# Minibinder interface with a Pseudomonas DUF3077 protein

The binder covered a long, largely hydrophobic helical surface on a DUF3077 domain-containing protein from an unclassified Pseudomonas. Leucines, isoleucines and small residues lined this surface, with polar groups along its edges and a tryptophan near one end. The 72-residue minibinder laid two helices against it, the second making most of the contacts.

Target sequence: MEGDDNVGEAKAVTAGELVIILGQYHSAIARLGSGIISLSGALKHSEDVDVKQAADEAWVKLNEFIDCMEGVADGLNALTQKKEA

Starting binder sequence: MSEEEKKKLEEELIREFIRKAFEASDREVLKLSRKAAKSGNSVEDVLEFFKKLIEQLMKLFKTIMKKVEELQ

Predicted starting complex, target first:
């Protein structure tokens, strides 16, 4: 408790609180992504060329998102396995 | 079955598949959250949990996207 000069109450974040927040963040992303996949998947059948193109571009972005997440997972794995060594 | 009826059925099947996949993902995330909260007291435990969440998210998206592509 030394060196706490904040005007208000300083609050340390616990691991349990981080787990809950990360779980909520995951849930939000999962809901958003599922909605976008459902919508763009349905619109890929459109006879309107502009609509179909927009859906195809969204699908490309979904694949890019997955590639980014793969990089995040690799980074997290490297961090946790380095500590385990 | 008419072509219109086939398309409607496929759309219903995809929506139902996505719903079930999402529910299964939610159940797995809940299990992971309970384990991490029960035993995790370190930054390393939080990072491992986060890694597993990212893996679950990728699995969910790849699974439903693959299904959508197969039924179209």
């Amino acid at each position: 408790m030394e060196g706490d000069d904040n005007v208000g109450e300083a609050k340390a974040v616990t691991a349990g609180e981080l787990v809950i927040i990360l779980g909520q963040y995951h849930s939000a992303i999962a809901r958003l992504g599922s909605g976008i996949i459902s919508l763009s998947g349905a619109l890929k059948h459109s006879e309107d060329v502009d609509v179909k193109q927009a859906a195809d571009e969204a699908w490309v972005k979904l694949n890019e998102f997955i590639d980014c997440m793969e990089g995040v997972a690799d980074g997290l794995n490297a961090l946790t396995q380095k500590k385990e060594a | 079955m008419s072509e219109e009826e086939k398309k409607k059925l496929e759309e219903e099947l995809i929506r139902e598949f996505i719903r079930k996949a999402f529910e299964a993902s939610d159940r797995e995330v809940l299990k992971l959250s309970r384990k991490a909260a029960k035993s995790g007291n370190s930054v390393e435990d939080v990072l491992e949990f986060f890694k597993k969440l990212i893996e679950q998210l990728m699995k969910l998206f790849k699974t439903i996207m693959k299904k959508v592509e197969e039924l179209q």

All structures and outcomes here were computed, and none was measured. Each step made one or two swaps in the best design so far and was compared with that design. Swaps always refer to binder residues.

## Helix 1 and the contacts around target H26 and W59

The first step combined L53Y and E69R, and the variant's affinity was estimated to be lower than that of the starting design. On binder helix 2, L53 had rested against target L22 and H26, with a backbone hydrogen bond to the latter, while E69 had hydrogen-bonded to target W59. The variant could not be placed reliably on the target. A crowded tyrosine or the charge reversal might have been responsible, and neither swap was kept.

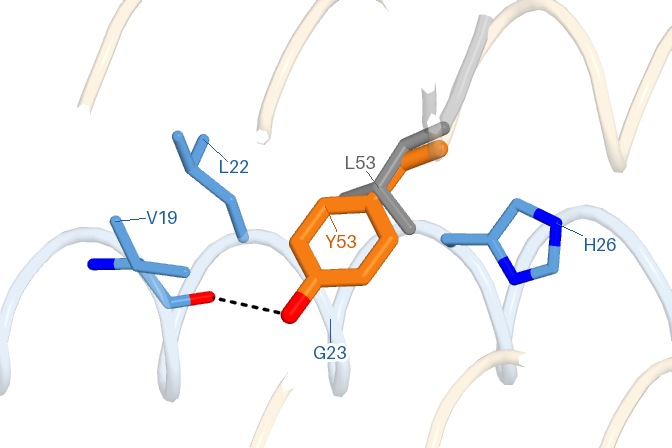
L53Y beside target V19, L22, G23 and H26, with the old side chain in gray, the new one in orange and target residues in blue. Throughout, dashed lines are the polar contacts of just the one model drawn; only those that persist from model to model count as bonds in the text.

The next swap, D26A, left the predicted hold on the target neither tighter nor looser. D26, on binder helix 1, had formed a salt bridge with target R31, whereas alanine only grazed target S27 and R31. Nearby, binder F22 shifted toward target G33, S34 and I37. The salt bridge appeared dispensable, as exposed ion pairs often are, and the starting design stayed in place.

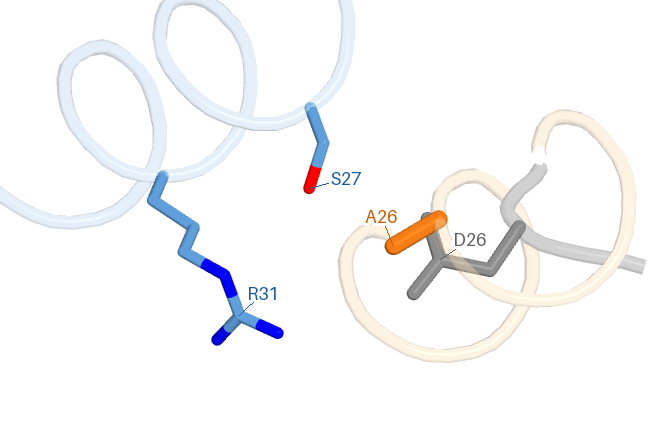
D26A with target S27 and R31.

Modeling suggested that the binder lost affinity upon V68A. Near the end of helix 2, valine had leaned against target W59, which alanine could hardly reach. Uncovering part of that large ring probably cost more than new contacts at the other end of the helix repaid. V68 was retained.

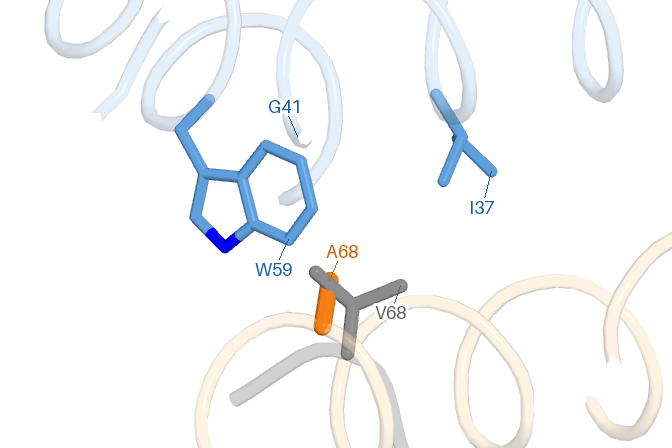
V68A with target I37, G41 and W59.

Carrying A36S, the binder was expected to attach about as firmly as before. Both alanine and serine touched target V19 from late in helix 1. The site seemed to accept a small hydroxyl without rewarding it, so the swap was dropped.

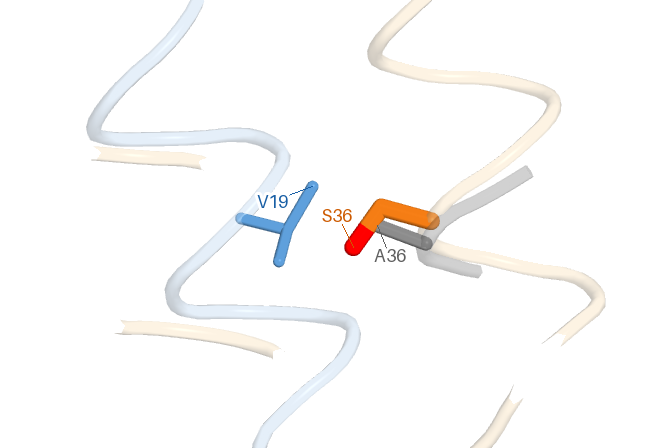
A36S next to target V19.

## The length of helix 2

E44Q and M58I were evaluated together, and the predicted effect on binding was favorable. At the start of helix 2, E44 had only brushed target T80; glutamine settled against it and hydrogen-bonded to its backbone. Mid-helix, isoleucine kept methionine's contacts with target M69 and E70, and binder L57 now reached target M69 too. The new hydrogen bond or the less flexible side chain could have helped, but their effects were not separated. Both swaps were carried forward in the new best design so far.

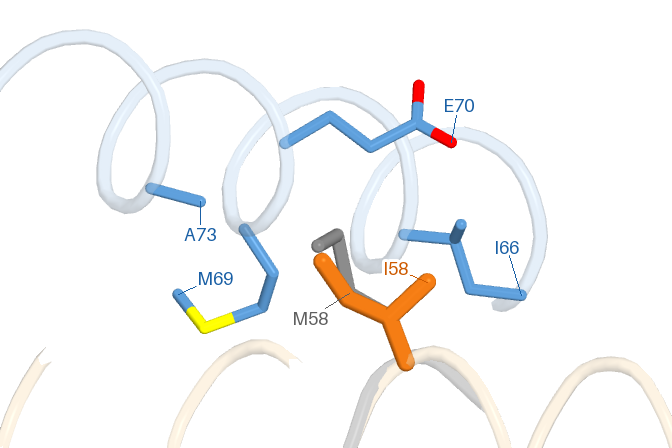
M58I with target I66, M69, E70 and A73.

With K51Q and M65D, the complex was predicted to form far less readily. Binder K51 had lain against target L76 and hydrogen-bonded to target N77, while M65 had nestled among target I37, W59 and L62. No dependable binding mode emerged. Burying a carboxylate among those nonpolar groups was the likelier problem, though the pairing left this unproven. Both swaps were discarded.

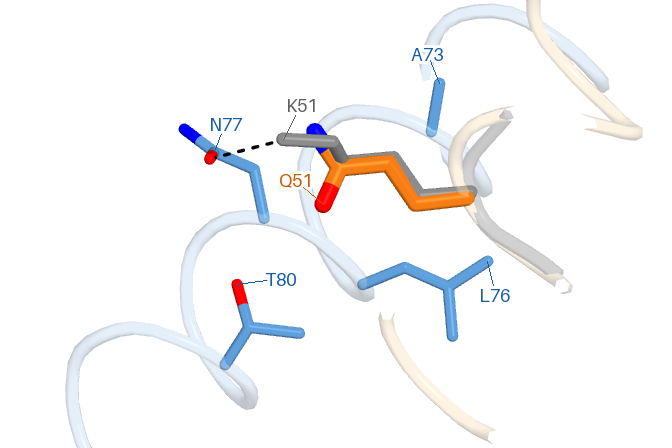
K51Q with target A73, L76, N77 and T80.

The M65W variant's affinity was estimated to be far below that of the best design so far. Here a single swap left the model without a convincing complex. Tryptophan is hydrophobic, but its rigid rings probably could not fit where methionine had threaded between target I37, W59 and L62. M65 stayed.

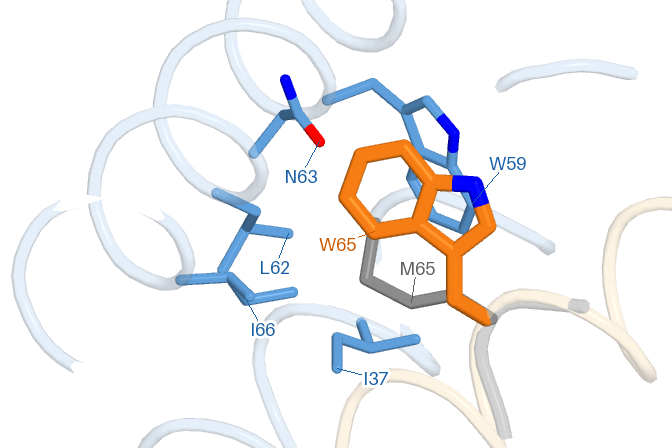
M65W with target I37, W59, L62, N63 and I66.

For I54V, the computed hold on the target was essentially unchanged. Valine met the same target residues from helix 2 as isoleucine had, M69, V72 and A73, although binder L57 lost touch with target M69. A slightly smaller branched side chain seemed adequate, but it was not adopted.

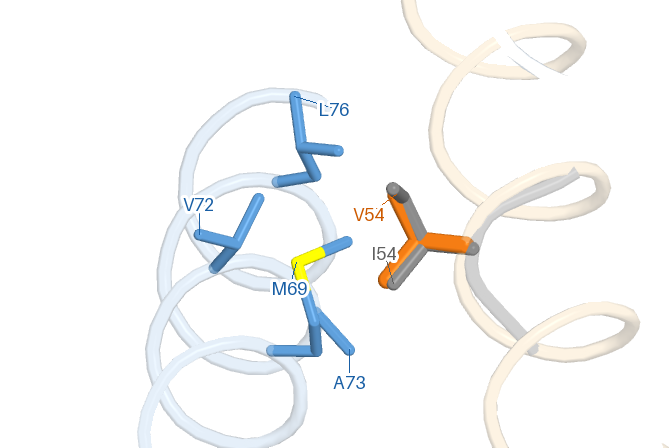
I54V with target M69, V72, A73 and L76.

Modeling suggested that the binder retained its affinity upon K51M. Methionine gave up the hydrogen bond to target N77 but still lay along target L76 and N77, and binder L47 gained contact with target L79. Lysine's hydrocarbon stem may therefore have mattered more than its charged tip. K51 remained in the design.

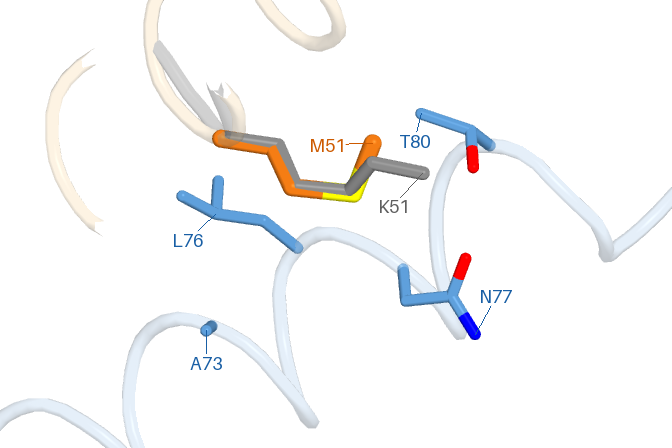
K51M with target A73, L76, N77 and T80.

## The hydrophobic core and its borders

Carrying F61W and I64V, the binder was predicted to attach with roughly equal firmness. F61, on helix 2, had occupied a hollow formed by target A30, G33, I37, F65 and I66. Tryptophan traded contact with target A30 for L62, while valine at 64 nearly lost hold of target I37. The larger ring was tolerated in this pairing, perhaps helped by its smaller neighbor. Neither swap was taken up.

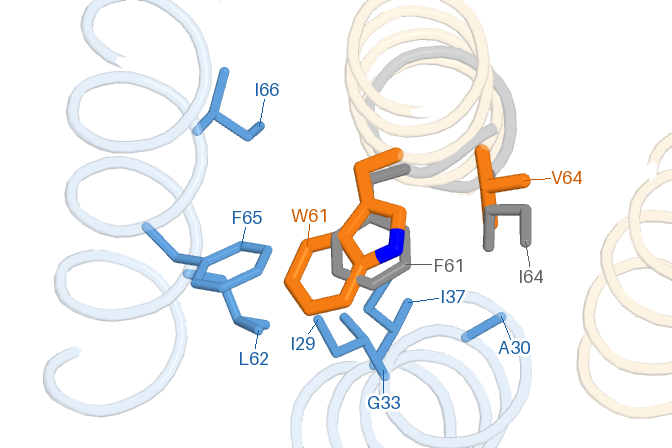
F61W and I64V with target I29, A30, G33, I37, L62, F65 and I66.

I64Q was evaluated alone, and the computed effect on binding was favorable. Isoleucine had touched only target I37. Glutamine kept that contact and added a hydrogen bond to target S34, while binder I18 also came against target S34 and I37. An amide on a short hydrocarbon stem apparently suited this boundary between nonpolar and polar surface. Q64 joined Q44 and I58 in the best design so far.

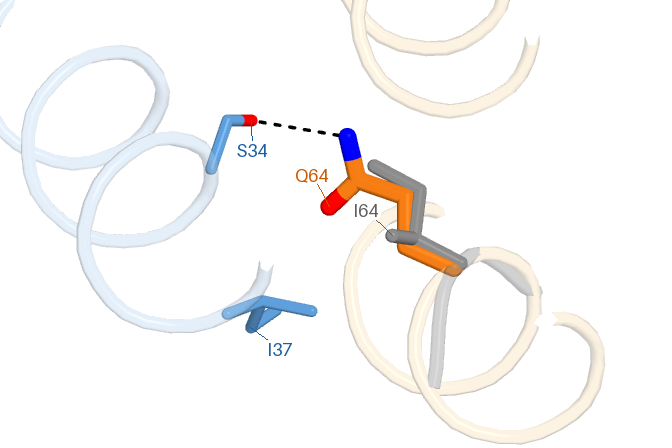
I64Q with target S34 and I37.

After F61A, the complex was expected to form much less readily. The phenyl ring had spanned target I29, A30, G33, I37, F65 and I66, and without it no trustworthy arrangement of the two proteins was found. Because target A30 and G33 are so small, the binder probably had to supply the bulk here. F61 was kept.

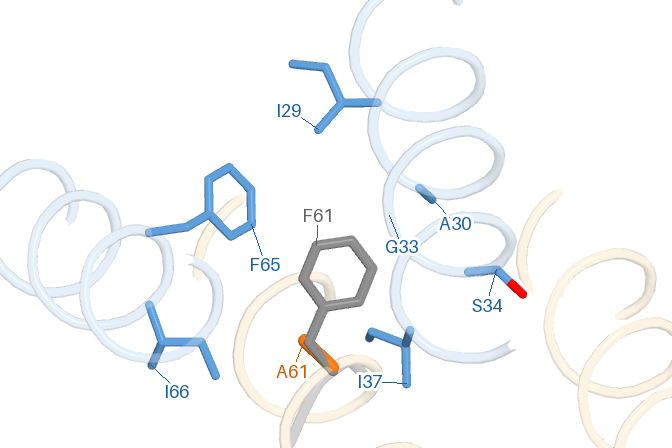
F61A with target I29, A30, G33, S34, I37, F65 and I66.

The variant with L47F and F50Y had an estimated affinity far lower than that of the best design so far. Early in helix 2, phenylalanine at 47 met target L76 and L79 more fully than leucine had, and tyrosine at 50 kept the contacts with target L22 and L76. These contacts did not explain the loss. A hydroxyl buried between leucines was one possibility, and crowding at 47 another. Neither swap was retained.

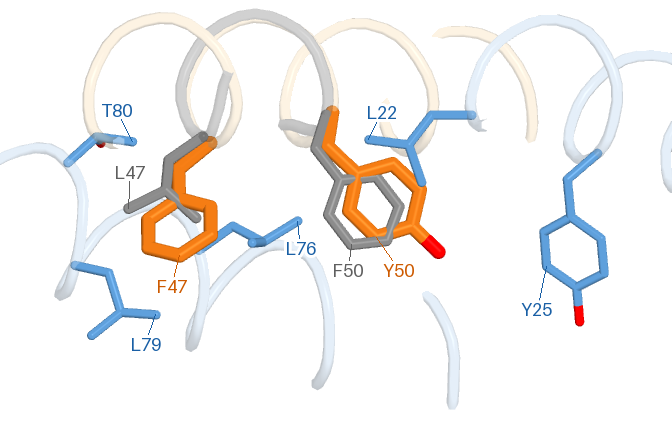
F50Y and L47F with target L22, Y25, L76, L79 and T80.

Pairing I54M with F61W made the predicted hold much looser. Methionine still touched target M69, V72 and A73, and tryptophan again exchanged target A30 for L62. Since W61 had been tolerated beside V64, the trouble may have been the unbranched methionine, the ring's new neighbor Q64, or the combination. The contacts did not settle this, and both swaps were dropped.

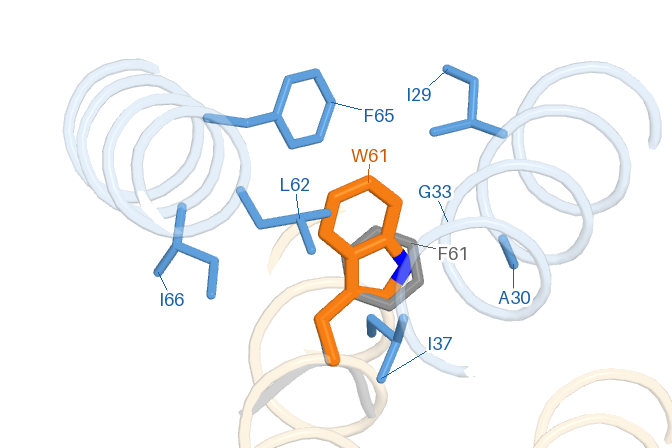
F61W with target I29, A30, G33, I37, L62, F65 and I66.

## The helix 1 flank, the W59 end and the connecting loop

Modeling suggested that affinity held steady upon D26Q. In the best design so far, binder D26 hydrogen-bonded to target S27, and glutamine preserved that bond with somewhat closer contact. As with alanine earlier, removing the charge seemed to matter little. D26 was left as it was.

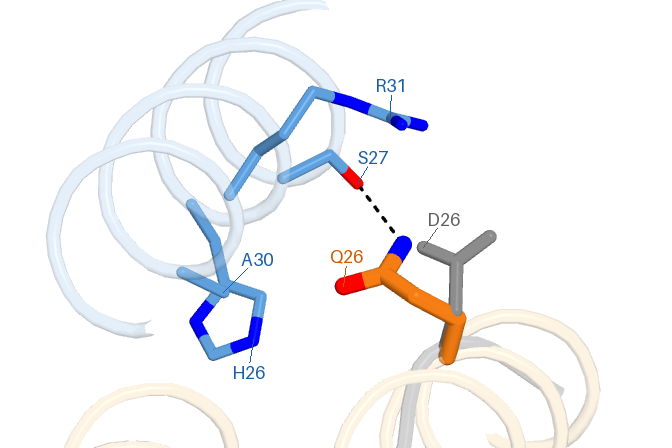
D26Q with target H26, S27, A30 and R31.

Carrying V29L, the binder was expected to attach far less firmly. Valine on helix 1 had sat against target H26, whereas leucine met target G23 instead. Farther along, binder F61 lost target A30, and binder Q64 lost its hydrogen bond and contact with target S34. The longer side chain may have wedged the binder out of position, so V29 was retained.

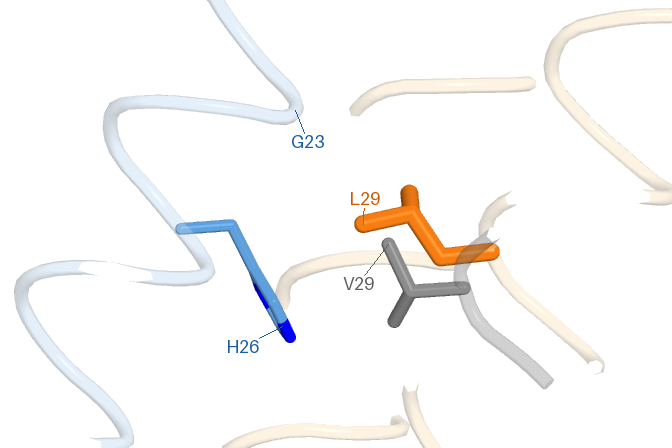
V29L with target G23 and H26.

E69D was evaluated next, and the prediction for binding was neutral. The shorter acid near the end of helix 2 no longer hydrogen-bonded to target W59, but formed a salt bridge with target K44. One polar interaction apparently made up for the other, and E69 stayed.

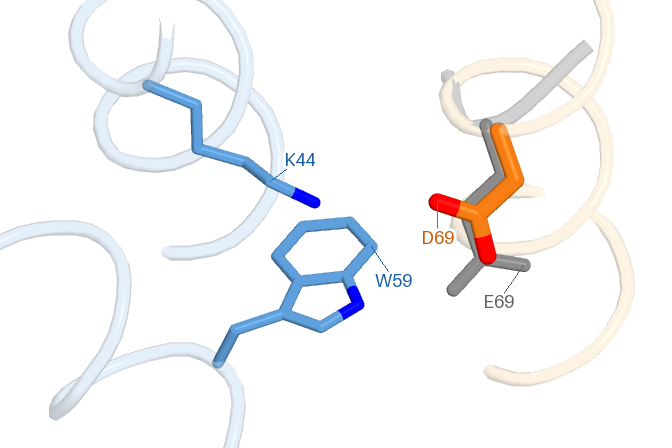
E69D with target K44 and W59.

With F61R and Q64H, the complex was predicted to form far less readily. The swaps replaced both the ring in the central hollow and the amide bonded to target S34, and the binder found no well-defined position. A charge in that nonpolar hollow was the likelier cause, although histidine was never tried alone. Neither swap was kept.

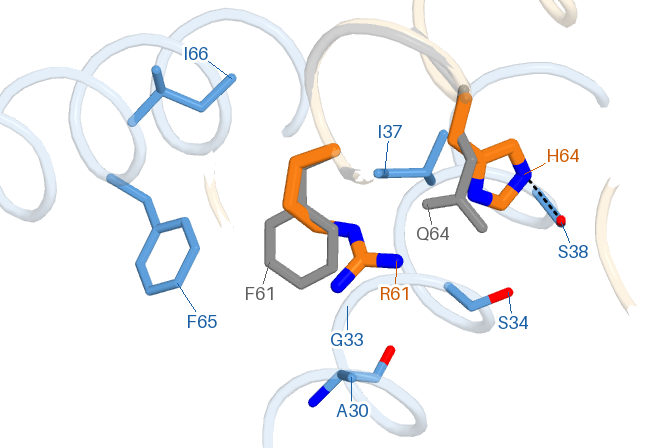
F61R and Q64H with target A30, G33, S34, I37, S38, F65 and I66.

The G40A variant's affinity was estimated to be higher than that of the best design so far. In the loop between the binder's helices, glycine had made no consistent contact with the target. Alanine's methyl group reached target A15, and binder F49 gained contact with target G23. The swap probably extended the nonpolar interface and may also have stiffened the loop. It was carried forward.

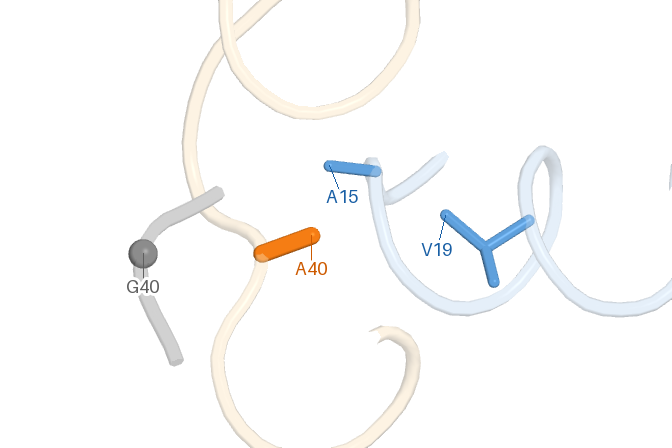
G40A with target A15 and V19.

## The overall interface

The best design overall carried G40A, E44Q, M58I and I64Q. It was predicted to bind far better than the starting design, with a confidently modeled interface.

Final binder sequence: MSEEEKKKLEEELIREFIRKAFEASDREVLKLSRKAAKSANSVQDVLEFFKKLIEQLIKLFKTQMKKVEELQ

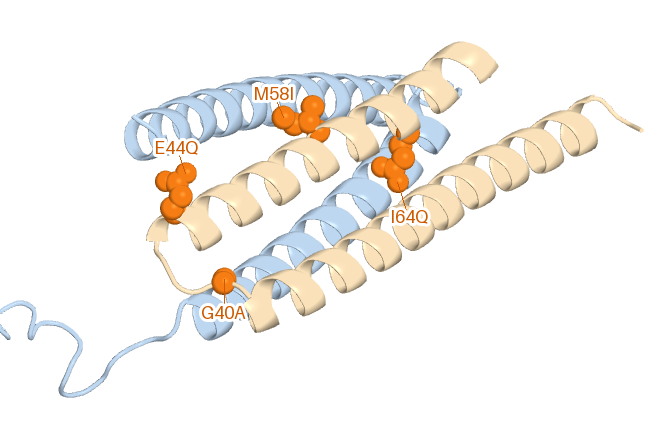
The whole final complex, with the target in pale blue, the binder in pale orange and side chains that differ from the start as orange spheres.

The predictions favored a closely fitted hydrophobic stripe on binder helix 2. It needed an aromatic ring at 61 over target A30 and G33, with phenylalanine the safest choice, a flexible methionine at 65 among target I37, W59 and L62, and valine rather than alanine at 68. Binder F50, L53, L57 and I58 continued the stripe, with isoleucine or valine at 54. On helix 1, the compact V29 suited target H26.

At the edges, the predictions favored glutamine at 64 for target S34 and alanine at 40 for target A15. Glutamine at 44 reached the backbone of target T80, though it was only tried together with I58. Binder positions 26, 36, 51 and 69 accepted some substitutions without predicted gain. The changes to avoid were removing bulk at 61 or 68, adding it at 29 or 65 and, judging from paired swaps, placing a charge at 61 or 65.